# Changing a minibinder against the protease Prp

The target is the ribosomal processing cysteine protease Prp from Bacillota.

Target sequence: MIRAVFFRDGQGAITRFEITGHAGFADRGDDIVCAAVSALGQAAILGLEEVLHLVPEVELDEEGRLVCQLPGDVPADLQRAAQAILETARIGIQAIASDYDEYVRVEERSTGGR

Starting binder sequence: RRPPDREHIRRILRRAARGLEAAVDVDREFIERLRRRYESIRKPYDEAAELFLEALEELAERR

A model of the two together, with the target as the first chain:
């Protein structure tokens, strides 16, 4: 099961995403679904780094866990572009999850409240 | 249980490529850097990365 979690702040902006894939599926074609989710996450990170010149905190380990955290002070003039990149990745991953719900789940979490 | 369908994944990735290109100006330099990133972290069965790069290349060529 792959789990993609998107964290939103009180303004609704995505501030962090985590993609975790637990090994436990067969070595058949099931890996193309996992690879597609990972590919979209990586493309979003590259967009943030190379197009917007942001420095997100990124973790990637051997088990396929990918974490991307936006810096706390994204310049105001880059905020819309950062969200367009992140929402594009989320929409693509959600499309995969909608068609492959035995393999992928998408969750959203809010960080705005007590 | 739905088995993975390579052609269906390709269609989803093509739509995502259009969304990314609309969100930022995806040029050939971006595509090459993305390819290098995928190659540095590629795993067995990482065919999806190739499909996504092909979709981005097709969009860049149509411009």
């Amino acid at each position: 099961m792959i789990r993609a979690v998107f964290f939103r702040d009180g303004q609704g902006a995505i501030t962090r995403f985590e993609i975790t894939g637990h090994a436990g599926f067969a070595d058949r074609g099931d890996d193309i679904v996992c690879a597609a989710v990972s590919a979209l996450g990586q493309a979003a990170i590259l967009g943030l780094e190379e197009v917007l010149h942001l420095v997100p905190e990124v973790e990637l380990d051997e088990e396929g866990r990918l974490v991307c955290q936006l810096p706390g002070d994204v310049p105001a003039d880059l905020q819309r572009a950062a969200q367009a990149i992140l929402e594009t990745a989320r929409i693509g991953i959600q499309a995969i999850a909608s068609d492959y719900d035995e393999y992928v789940r998408v969750e959203e979490r809010s960080t705005g409240g007590r | 249980r739905r088995p993975p369908d390579r052609e269906h994944i390709r269609r989803i990735l093509r739509r995502a490529a259009r969304g990314l290109e609309a969100a930022v100006d995806v040029d050939r330099e971006f595509i090459e850097r993305l390819r290098r990133r995928y190659e540095s972290i590629r795993k067995p069965y990482d065919e999806a990365a190739e499909l996504f790069l092909e979709a981005l290349e097709e969009l860049a060529e149509r411009r």

All structures and binding outcomes here are computed predictions, not measurements.

## Step 1: positions 30, 34 and 37

With p.Phe30His, p.Leu34Glu and p.Arg37Met, the binder scores far below the starting design. The variant cannot be placed reliably, so only the old contacts offer clues. Binder Phe30 and Leu34 cover a nonpolar patch of target Ala43, Leu46, Gly47 and Val51, while binder Arg37 hydrogen-bonds to target Gln42 and forms a salt bridge with Glu49. Putting polar groups on that patch while removing the arginine's bonds is a likely cause.

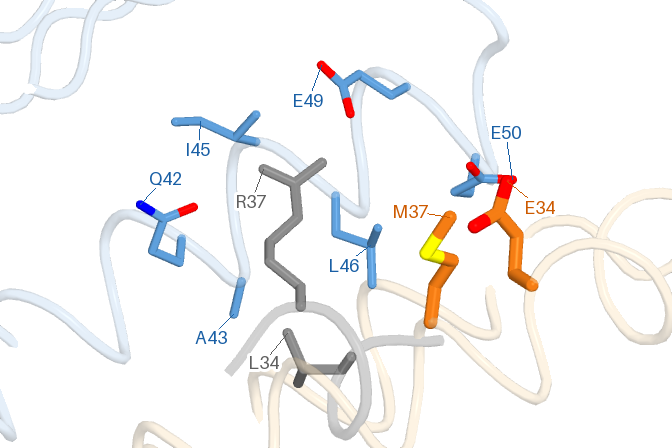
Binder changes p.Arg37Met and p.Leu34Glu, overlaid on the earlier pose, with old side chains gray, new ones orange and target residues, including Gln42, Leu46 and Glu49, blue. In every panel, a dashed line is a polar contact in that particular model; a bond that most other predictions lack is treated as absent in the text.

## Step 2: positions 4, 33 and 34

Predicted affinity falls sharply with p.Pro4Ile, p.Arg33Lys and p.Leu34Val. Binder Lys33 preserves the salt bridge to target Glu50, but Ile4 lacks proline's contact with target Gly29. The shorter Val34 reaches target Leu46 but no longer Ala43, and binder Phe30 loses target Gly47. Thinner packing may outweigh the contacts gained elsewhere.

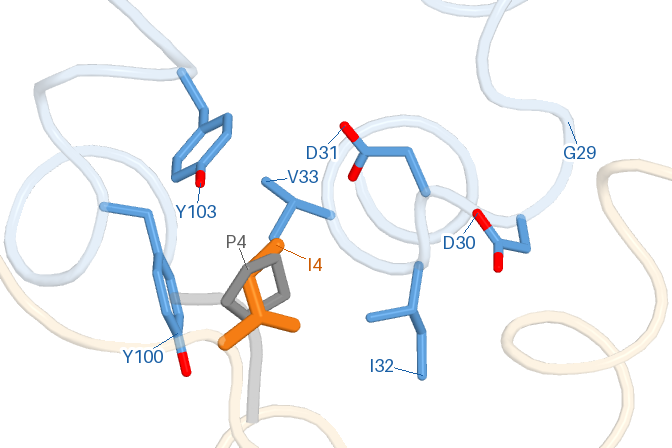
The p.Pro4Ile change beside target Gly29, Val33 and Tyr103.

## Step 3: positions 4, 9 and 37

Combining p.Pro4Tyr, p.Ile9Val and p.Arg37Tyr gives what is expected to be a much weaker binder. No dependable bound structure emerges. In the starting design, Pro4 rests against target Gly29, Val33 and Tyr103, and Ile9 against target Ile32, Val33 and Tyr100. Enlarging one and shortening the other could spoil that fit, and binder Tyr37 has no positive charge for target Glu49.

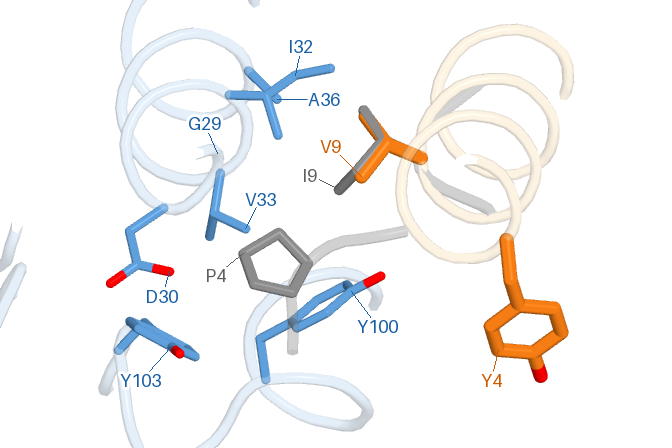
Changes p.Pro4Tyr and p.Ile9Val, overlaid on the earlier pose near target Ile32, Val33 and Tyr100.

## Step 4: positions 1, 33 and 41

The variant with p.Arg1Ser, p.Arg33Ala and p.Ile41Val is predicted to bind better and becomes the working design. Binder Ser1 trades a salt bridge with target Glu102 for a hydrogen bond to Asp101. Binder Ala33 gives up the bridge to target Glu50 but still touches Leu46. Binder position 41 shifts its packing from target Gln42 to Leu60. Neither bridge seems essential, perhaps because water competes for surface charges.

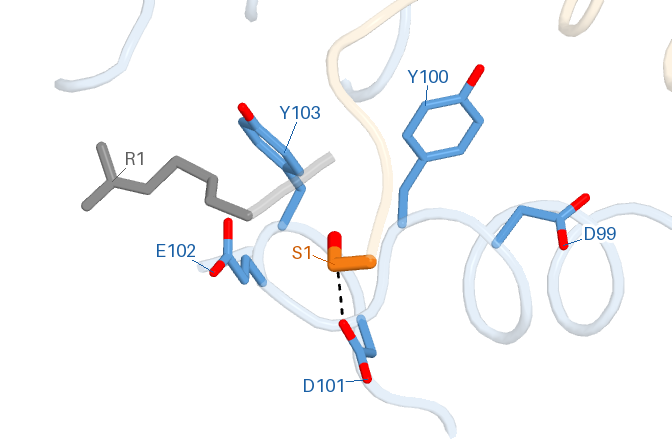
The p.Arg1Ser change near target Asp101 and Glu102, with the old binder overlaid on the new pose.

## Step 5: positions 9, 30 and 33

Next, p.Ile9Val, p.Phe30Ile and p.Ala33Gln leave the binder far inferior by the score. Binder Val9 still touches target Ile32 and Tyr100. However, where the binder's Phe30 ring spans target Leu46, Gly47 and Val51, isoleucine reaches only Val51. Binder position 33 also leaves target Leu46 for Glu50, so uncovering that leucine is a plausible cost.

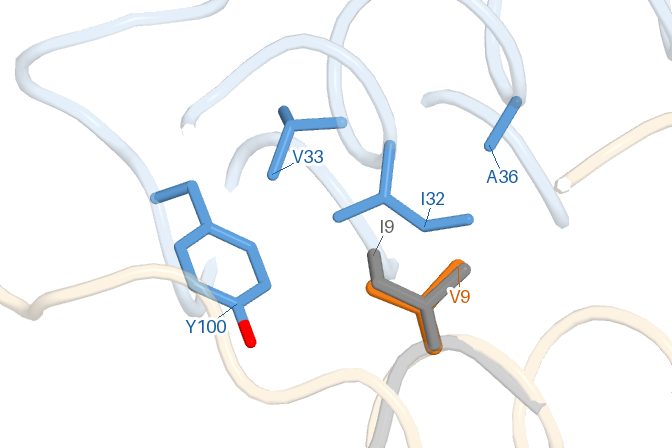
The p.Ile9Val change among target Ile32, Val33, Ala36 and Tyr100.

## Step 6: positions 8, 24 and 42

With p.His8Asn, p.Val24Ile and p.Arg42Leu, predicted affinity rises, and all three are carried forward. The binder's Asn8 amide hydrogen-bonds to target Asp99 and Tyr100, where histidine bonds only to Asp99, and binder Arg11 gains a salt bridge to that aspartate. Binder Ile24 offers a larger side chain to target Val51 and Ile85. Binder Leu42 settles against target Ser38 and Ala39, whereas arginine has no lasting partner. Any of these could contribute.

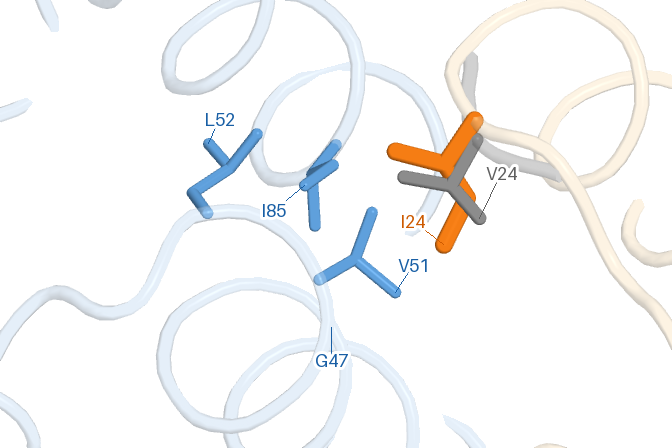
The p.Val24Ile change beside target Val51, Leu52 and Ile85.

## Step 7: positions 8, 47 and 48

A variant carrying p.Asn8Lys, p.Glu47Met and p.Ala48Met scores below the working design. Binder Lys8 touches target Asp99 without asparagine's hydrogen bonds, and the binder's Arg11 salt bridge disappears. Binder Met47 finds no stable partner, while Met48 adds target Ile32 to alanine's contacts. The lost polar bonds may matter more than the added packing.

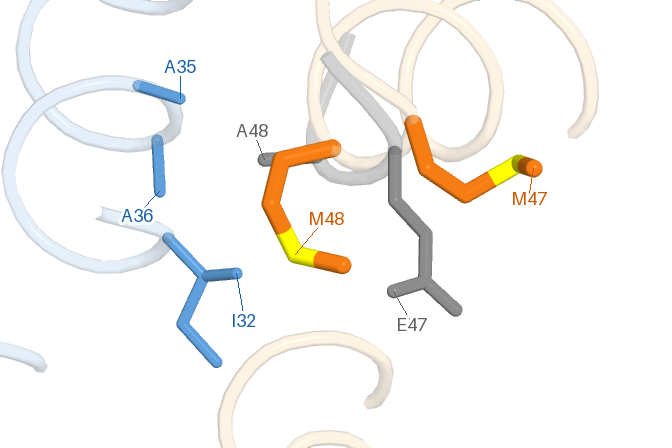
Changes p.Ala48Met and p.Glu47Met near target Ile32, Ala35 and Ala36.

## Step 8: positions 3, 25 and 43

Together, p.Pro3Glu, p.Asp25Pro and p.Lys43Gly make a design that is superior by the score, and it becomes the working design. The contacts do not explain why. All three sit in binder loops: Glu3 grazes target Tyr100 and Tyr103, Pro25 brushes target Val51 as aspartate does, and position 43 still lacks a steady partner. Proline restricts a backbone and glycine frees it, so loop shape may be involved.

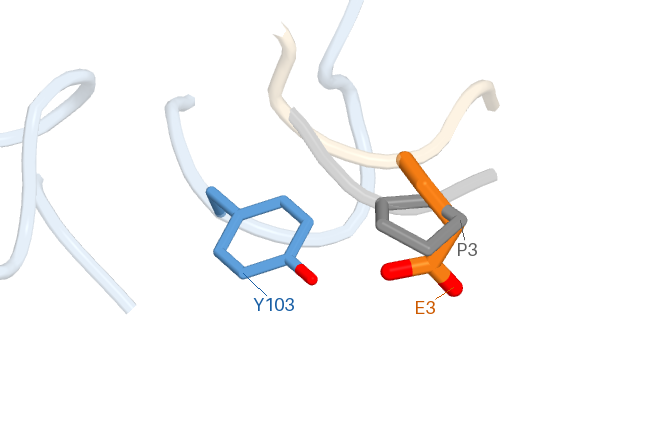
The p.Pro3Glu change beside target Tyr103.

## Step 9: positions 2, 33 and 40

Predicted affinity is about unchanged by p.Arg2Pro, p.Ala33Lys and p.Ser40Arg, which are not kept. Binder Pro2 loses arginine's backbone hydrogen bond to target Asp99, binder Lys33 restores a salt bridge to target Glu50, and binder Arg40 makes no lasting contact. The loss and gain may cancel, or both may be minor.

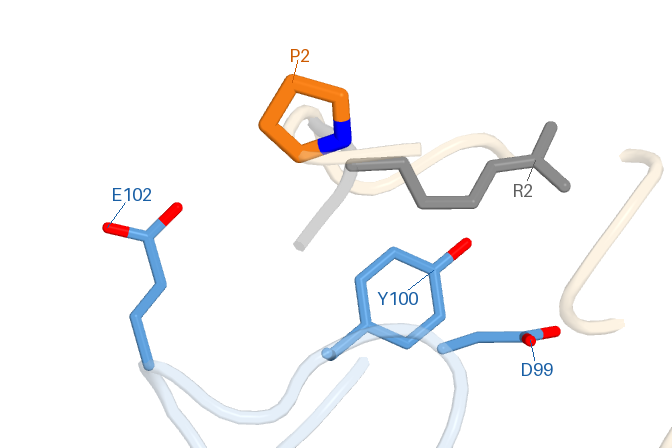
The p.Arg2Pro change near target Asp99, Tyr100 and Glu102.

## Step 10: positions 3, 13 and 20

After p.Glu3Leu, p.Leu13Lys and p.Leu20Ala, the binder is predicted to bind far worse. Its placement on the target is uncertain. In the working design, Glu3 and Leu20 make only glancing contact, but Leu13 lies against target Ala36 and Leu40. Burying a charge on those nonpolar residues is probably costly, and shrinking binder Leu20 could also loosen the fold.

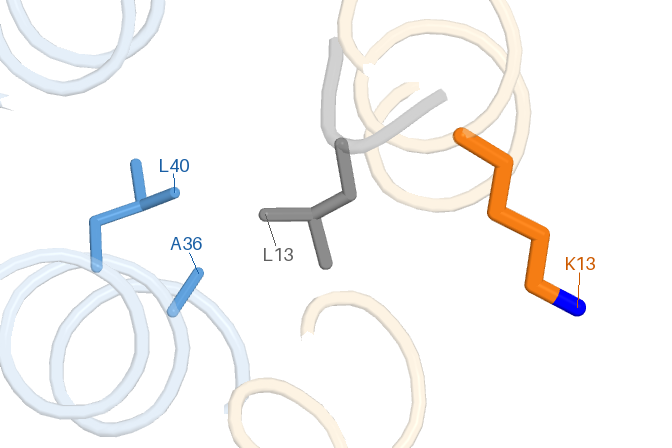
The p.Leu13Lys change, overlaid on the earlier pose beside target Ala36 and Leu40.

## Step 11: positions 2, 13 and 52

The combination of p.Arg2Ile, p.Leu13Tyr and p.Phe52Ile scores far below the working design. Binder Ile2 retains arginine's contacts, and Tyr13 even adds a hydrogen bond to the backbone of target Ala36. The visible loss is at binder position 52, where phenylalanine presses against target Leu40 and Ala43 but isoleucine hardly reaches them. The new bond apparently cannot compensate, and tyrosine's bulk may carry its own cost.

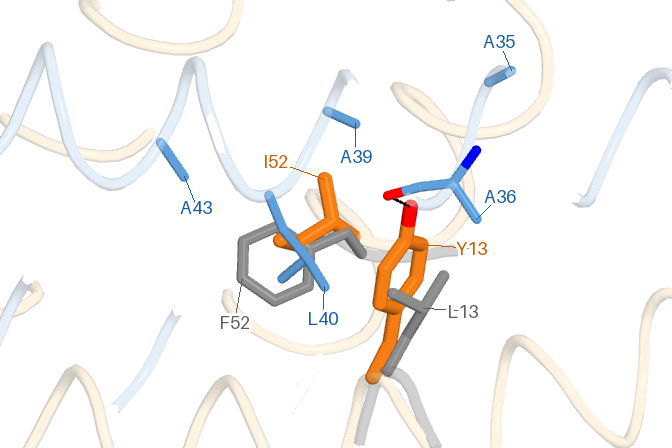
Changes p.Leu13Tyr and p.Phe52Ile around target Ala36, Leu40 and Ala43.

## Step 12: positions 13, 34 and 47

Introducing p.Leu13Met, p.Leu34Asn and p.Glu47Asn makes predicted affinity fall steeply. Binder positions 13 and 34 keep their partners, and position 47 moves from target Ile32 to Ala35, so contacts alone explain little. Chemistry suggests a reason: binder Asn34 puts a polar amide against target Ala43 and Leu46, whose side chains cannot replace its hydrogen bonds to water.

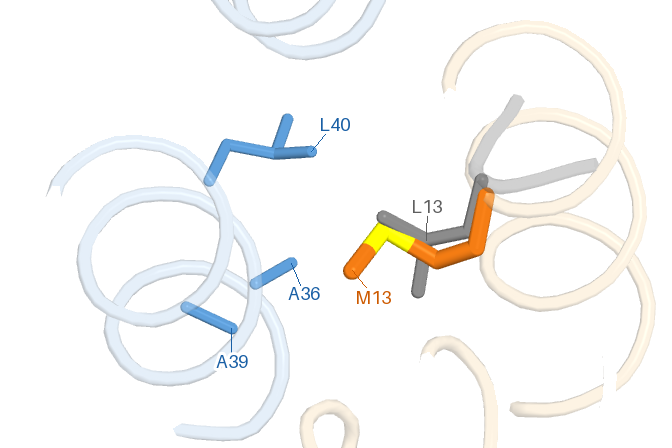
The p.Leu13Met change beside target Ala36, Ala39 and Leu40.

## Step 13: positions 3, 25 and 42

With p.Glu3Pro, p.Pro25Asp and p.Leu42Pro, the design is expected to be a weaker binder. The first two undo changes from step 8 and involve only faint contacts. Binder Pro42 touches target Leu60 instead of Ala39, and proline may distort the binder's second helix. Either the reversions or that distortion could be responsible.

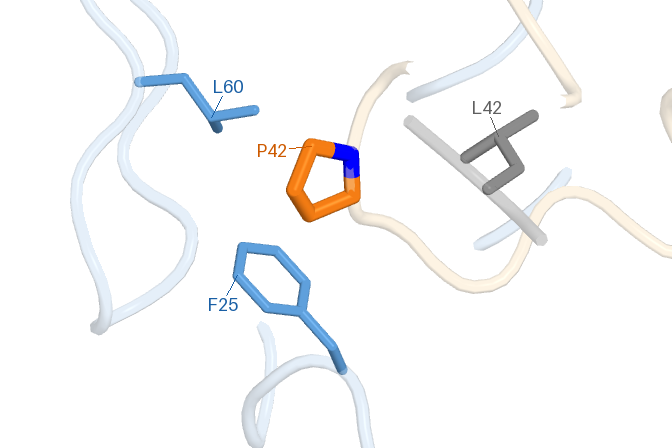
The p.Leu42Pro change near target Phe25 and Leu60, with the old binder overlaid on the new pose.

## Step 14: positions 1, 5 and 52

The set p.Ser1Asp, p.Asp5Ser and p.Phe52Leu is far inferior by the score. Binder Asp1 loses serine's hydrogen bonds to target Asp101 and brings negative charge to an acidic stretch, although binder Ser5 gains a backbone bond to target Tyr100. Binder Leu52, like isoleucine earlier, only skims target Leu40 and Ala43, again suggesting that the ring's reach matters.

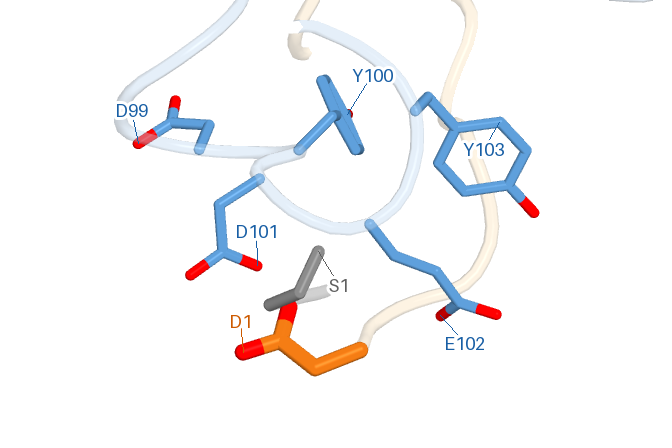
The p.Ser1Asp change near target Asp99, Asp101 and Glu102.

## Step 15: positions 2, 9 and 48

A binder with p.Arg2Leu, p.Ile9Phe and p.Ala48Trp is predicted to bind much worse. Its Phe9 reaches further than isoleucine, adding target Val33, Ala36 and Ile96, while its Trp48 trades target Ala36 for Ile32. Meanwhile binder Leu2 disengages, and binder Pro4, Arg6 and Leu13 each lose packing. The large rings may be wedging their neighbours away from the target.

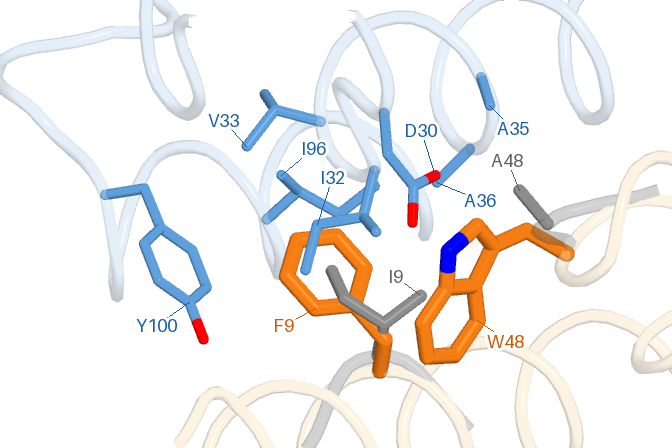
Changes p.Ile9Phe and p.Ala48Trp among target Ile32, Val33, Ala35, Ala36 and Ile96.

## Step 16: positions 3, 19 and 30

The changes p.Glu3Leu, p.Gly19Asn and p.Phe30Met score about level with the working design and are not adopted. Binder Leu3 remains peripheral, and Asn19 makes fuller contact with target Thr88. Binder Met30 loses target Gly47 but, unlike isoleucine, still spans Leu46 and Val51. A long nonpolar chain may therefore substitute for this ring.

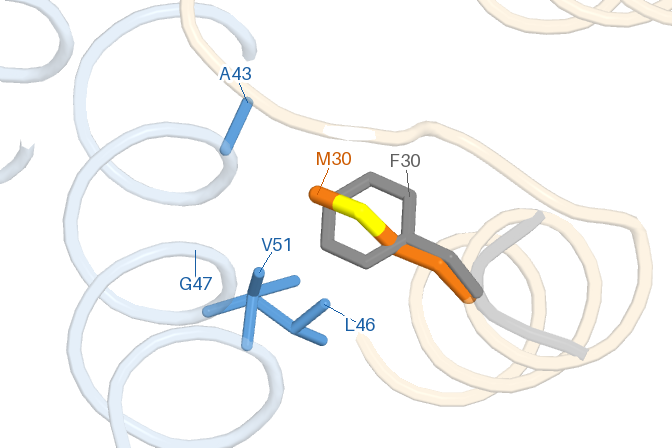
The p.Phe30Met change beside target Leu46, Gly47 and Val51.

## Step 17: positions 1, 9 and 12

Predicted affinity holds roughly steady with p.Ser1Val, p.Ile9Leu and p.Ile12Ala, so the working design stays. Binder Val1 exchanges the bonds to target Asp101 for contact with Ile32. Binder Ala12 still touches target Ala95 and Ile96, and binder Leu9 now reaches Ile96 too, possibly offsetting the smaller side chain at position 12.

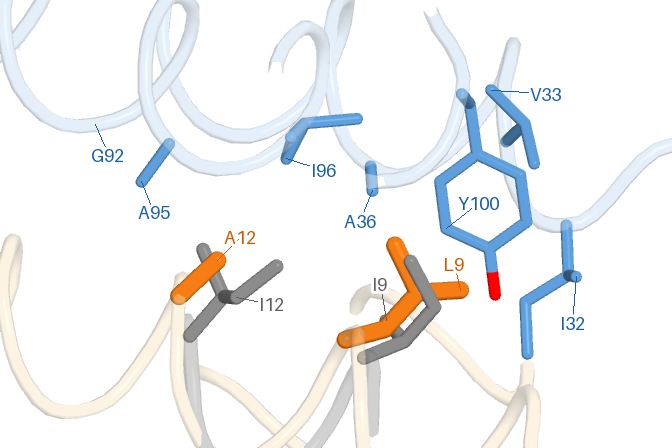
Changes p.Ile9Leu and p.Ile12Ala near target Ile32, Ala95, Ile96 and Tyr100.

## Step 18: positions 1, 3 and 12

With p.Ser1Arg, p.Glu3Pro and p.Ile12Val, predicted affinity falls. Binder Arg1 replaces the bonds to target Asp101 with a backbone bond to Glu102, and binder Val12 keeps target Ile96 but loses Ala95. Step 17 tolerates both losing serine and shrinking position 12, so neither is a clear cause. Binder Pro3, also restored in step 13, is another suspect.

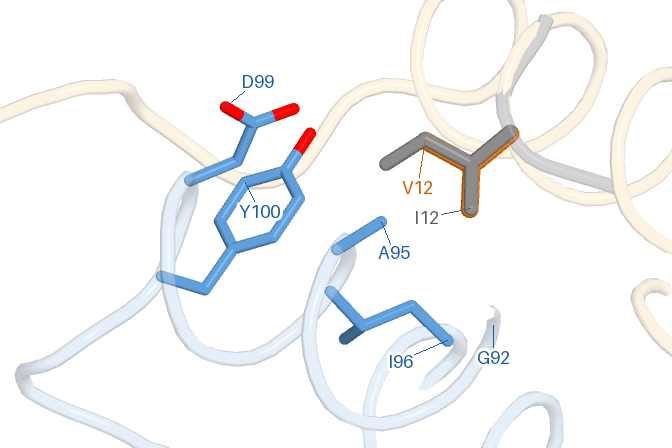
The p.Ile12Val change beside target Ala95 and Ile96.

## Step 19: positions 37, 42 and 52

The variant with p.Arg37Ile, p.Leu42Met and p.Phe52Trp scores below the working design. Binder Trp52 retains contact with target Leu40 and Ala43, and binder Met42 adds target Ser38. Binder Ile37 lies against target Gln42 and Leu46 but cannot make arginine's hydrogen bond to Gln42 or salt bridge to Glu49, which seems the likeliest cost.

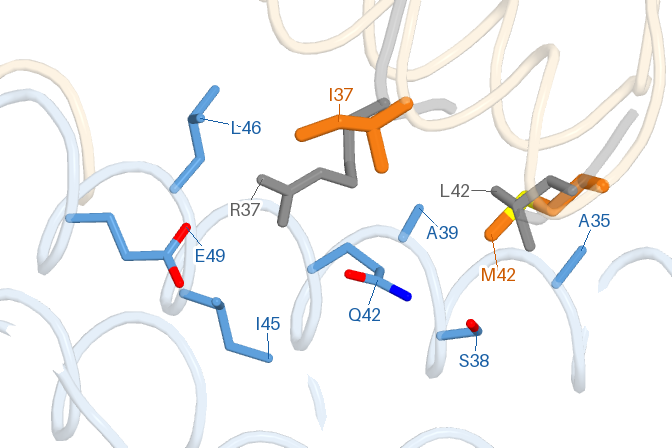
Changes p.Arg37Ile and p.Leu42Met near target Ser38, Ala39, Gln42 and Glu49.

## What this target wants from a binder

The best design comes from step 8 and also carries the changes of steps 4 and 6. It is predicted to bind far better than the starting design, with a confidently modelled interface.

Final binder sequence: SREPDRENIRRILRRAARGLEAAIPVDREFIEALRRRYESVLGPYDEAAELFLEALEELAERR

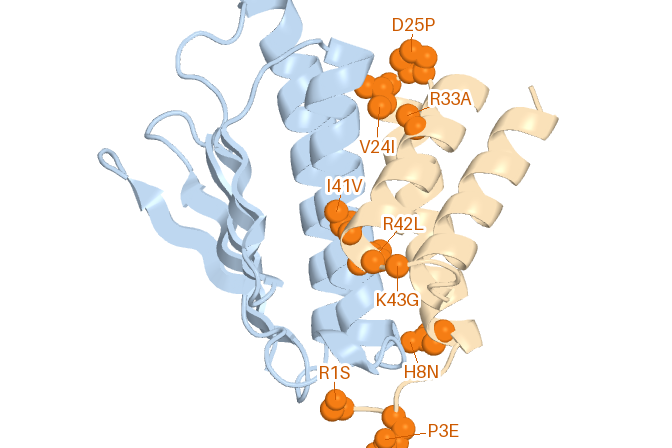
The final complex, with the target pale blue, the binder pale orange and side chains that differ from the start as orange spheres.

Every step changes several residues, so preferences at single positions are inferences. The predictions favor a nonpolar binder face along the target's helical surface from Ile32 to Val51. On the binder, that means isoleucine or leucine at 9, leucine at 13 and 34, phenylalanine or methionine at 30, a small alanine at 48 and phenylalanine at 52. Binder Ile12, Ile24, Val41 and Leu42 extend this packing.

Around that face, they favor polar groups with specific partners: binder Arg37 for target Gln42 and Glu49, binder Asn8 for target Asp99 and Tyr100, and binder Arg11 for target Asp99. Binder positions 1, 2 and 33 appear more forgiving, and loop residues may matter even with little target contact.

The predictions disfavor charged or polar side chains at binder positions 13 and 34, shorter ones that lose reach at 30 or 52, extra bulk at 9 and 48, and replacement of Arg37. Added contacts often accompany lower predicted affinity, so judge each change by how well its size and polarity match the surface it covers.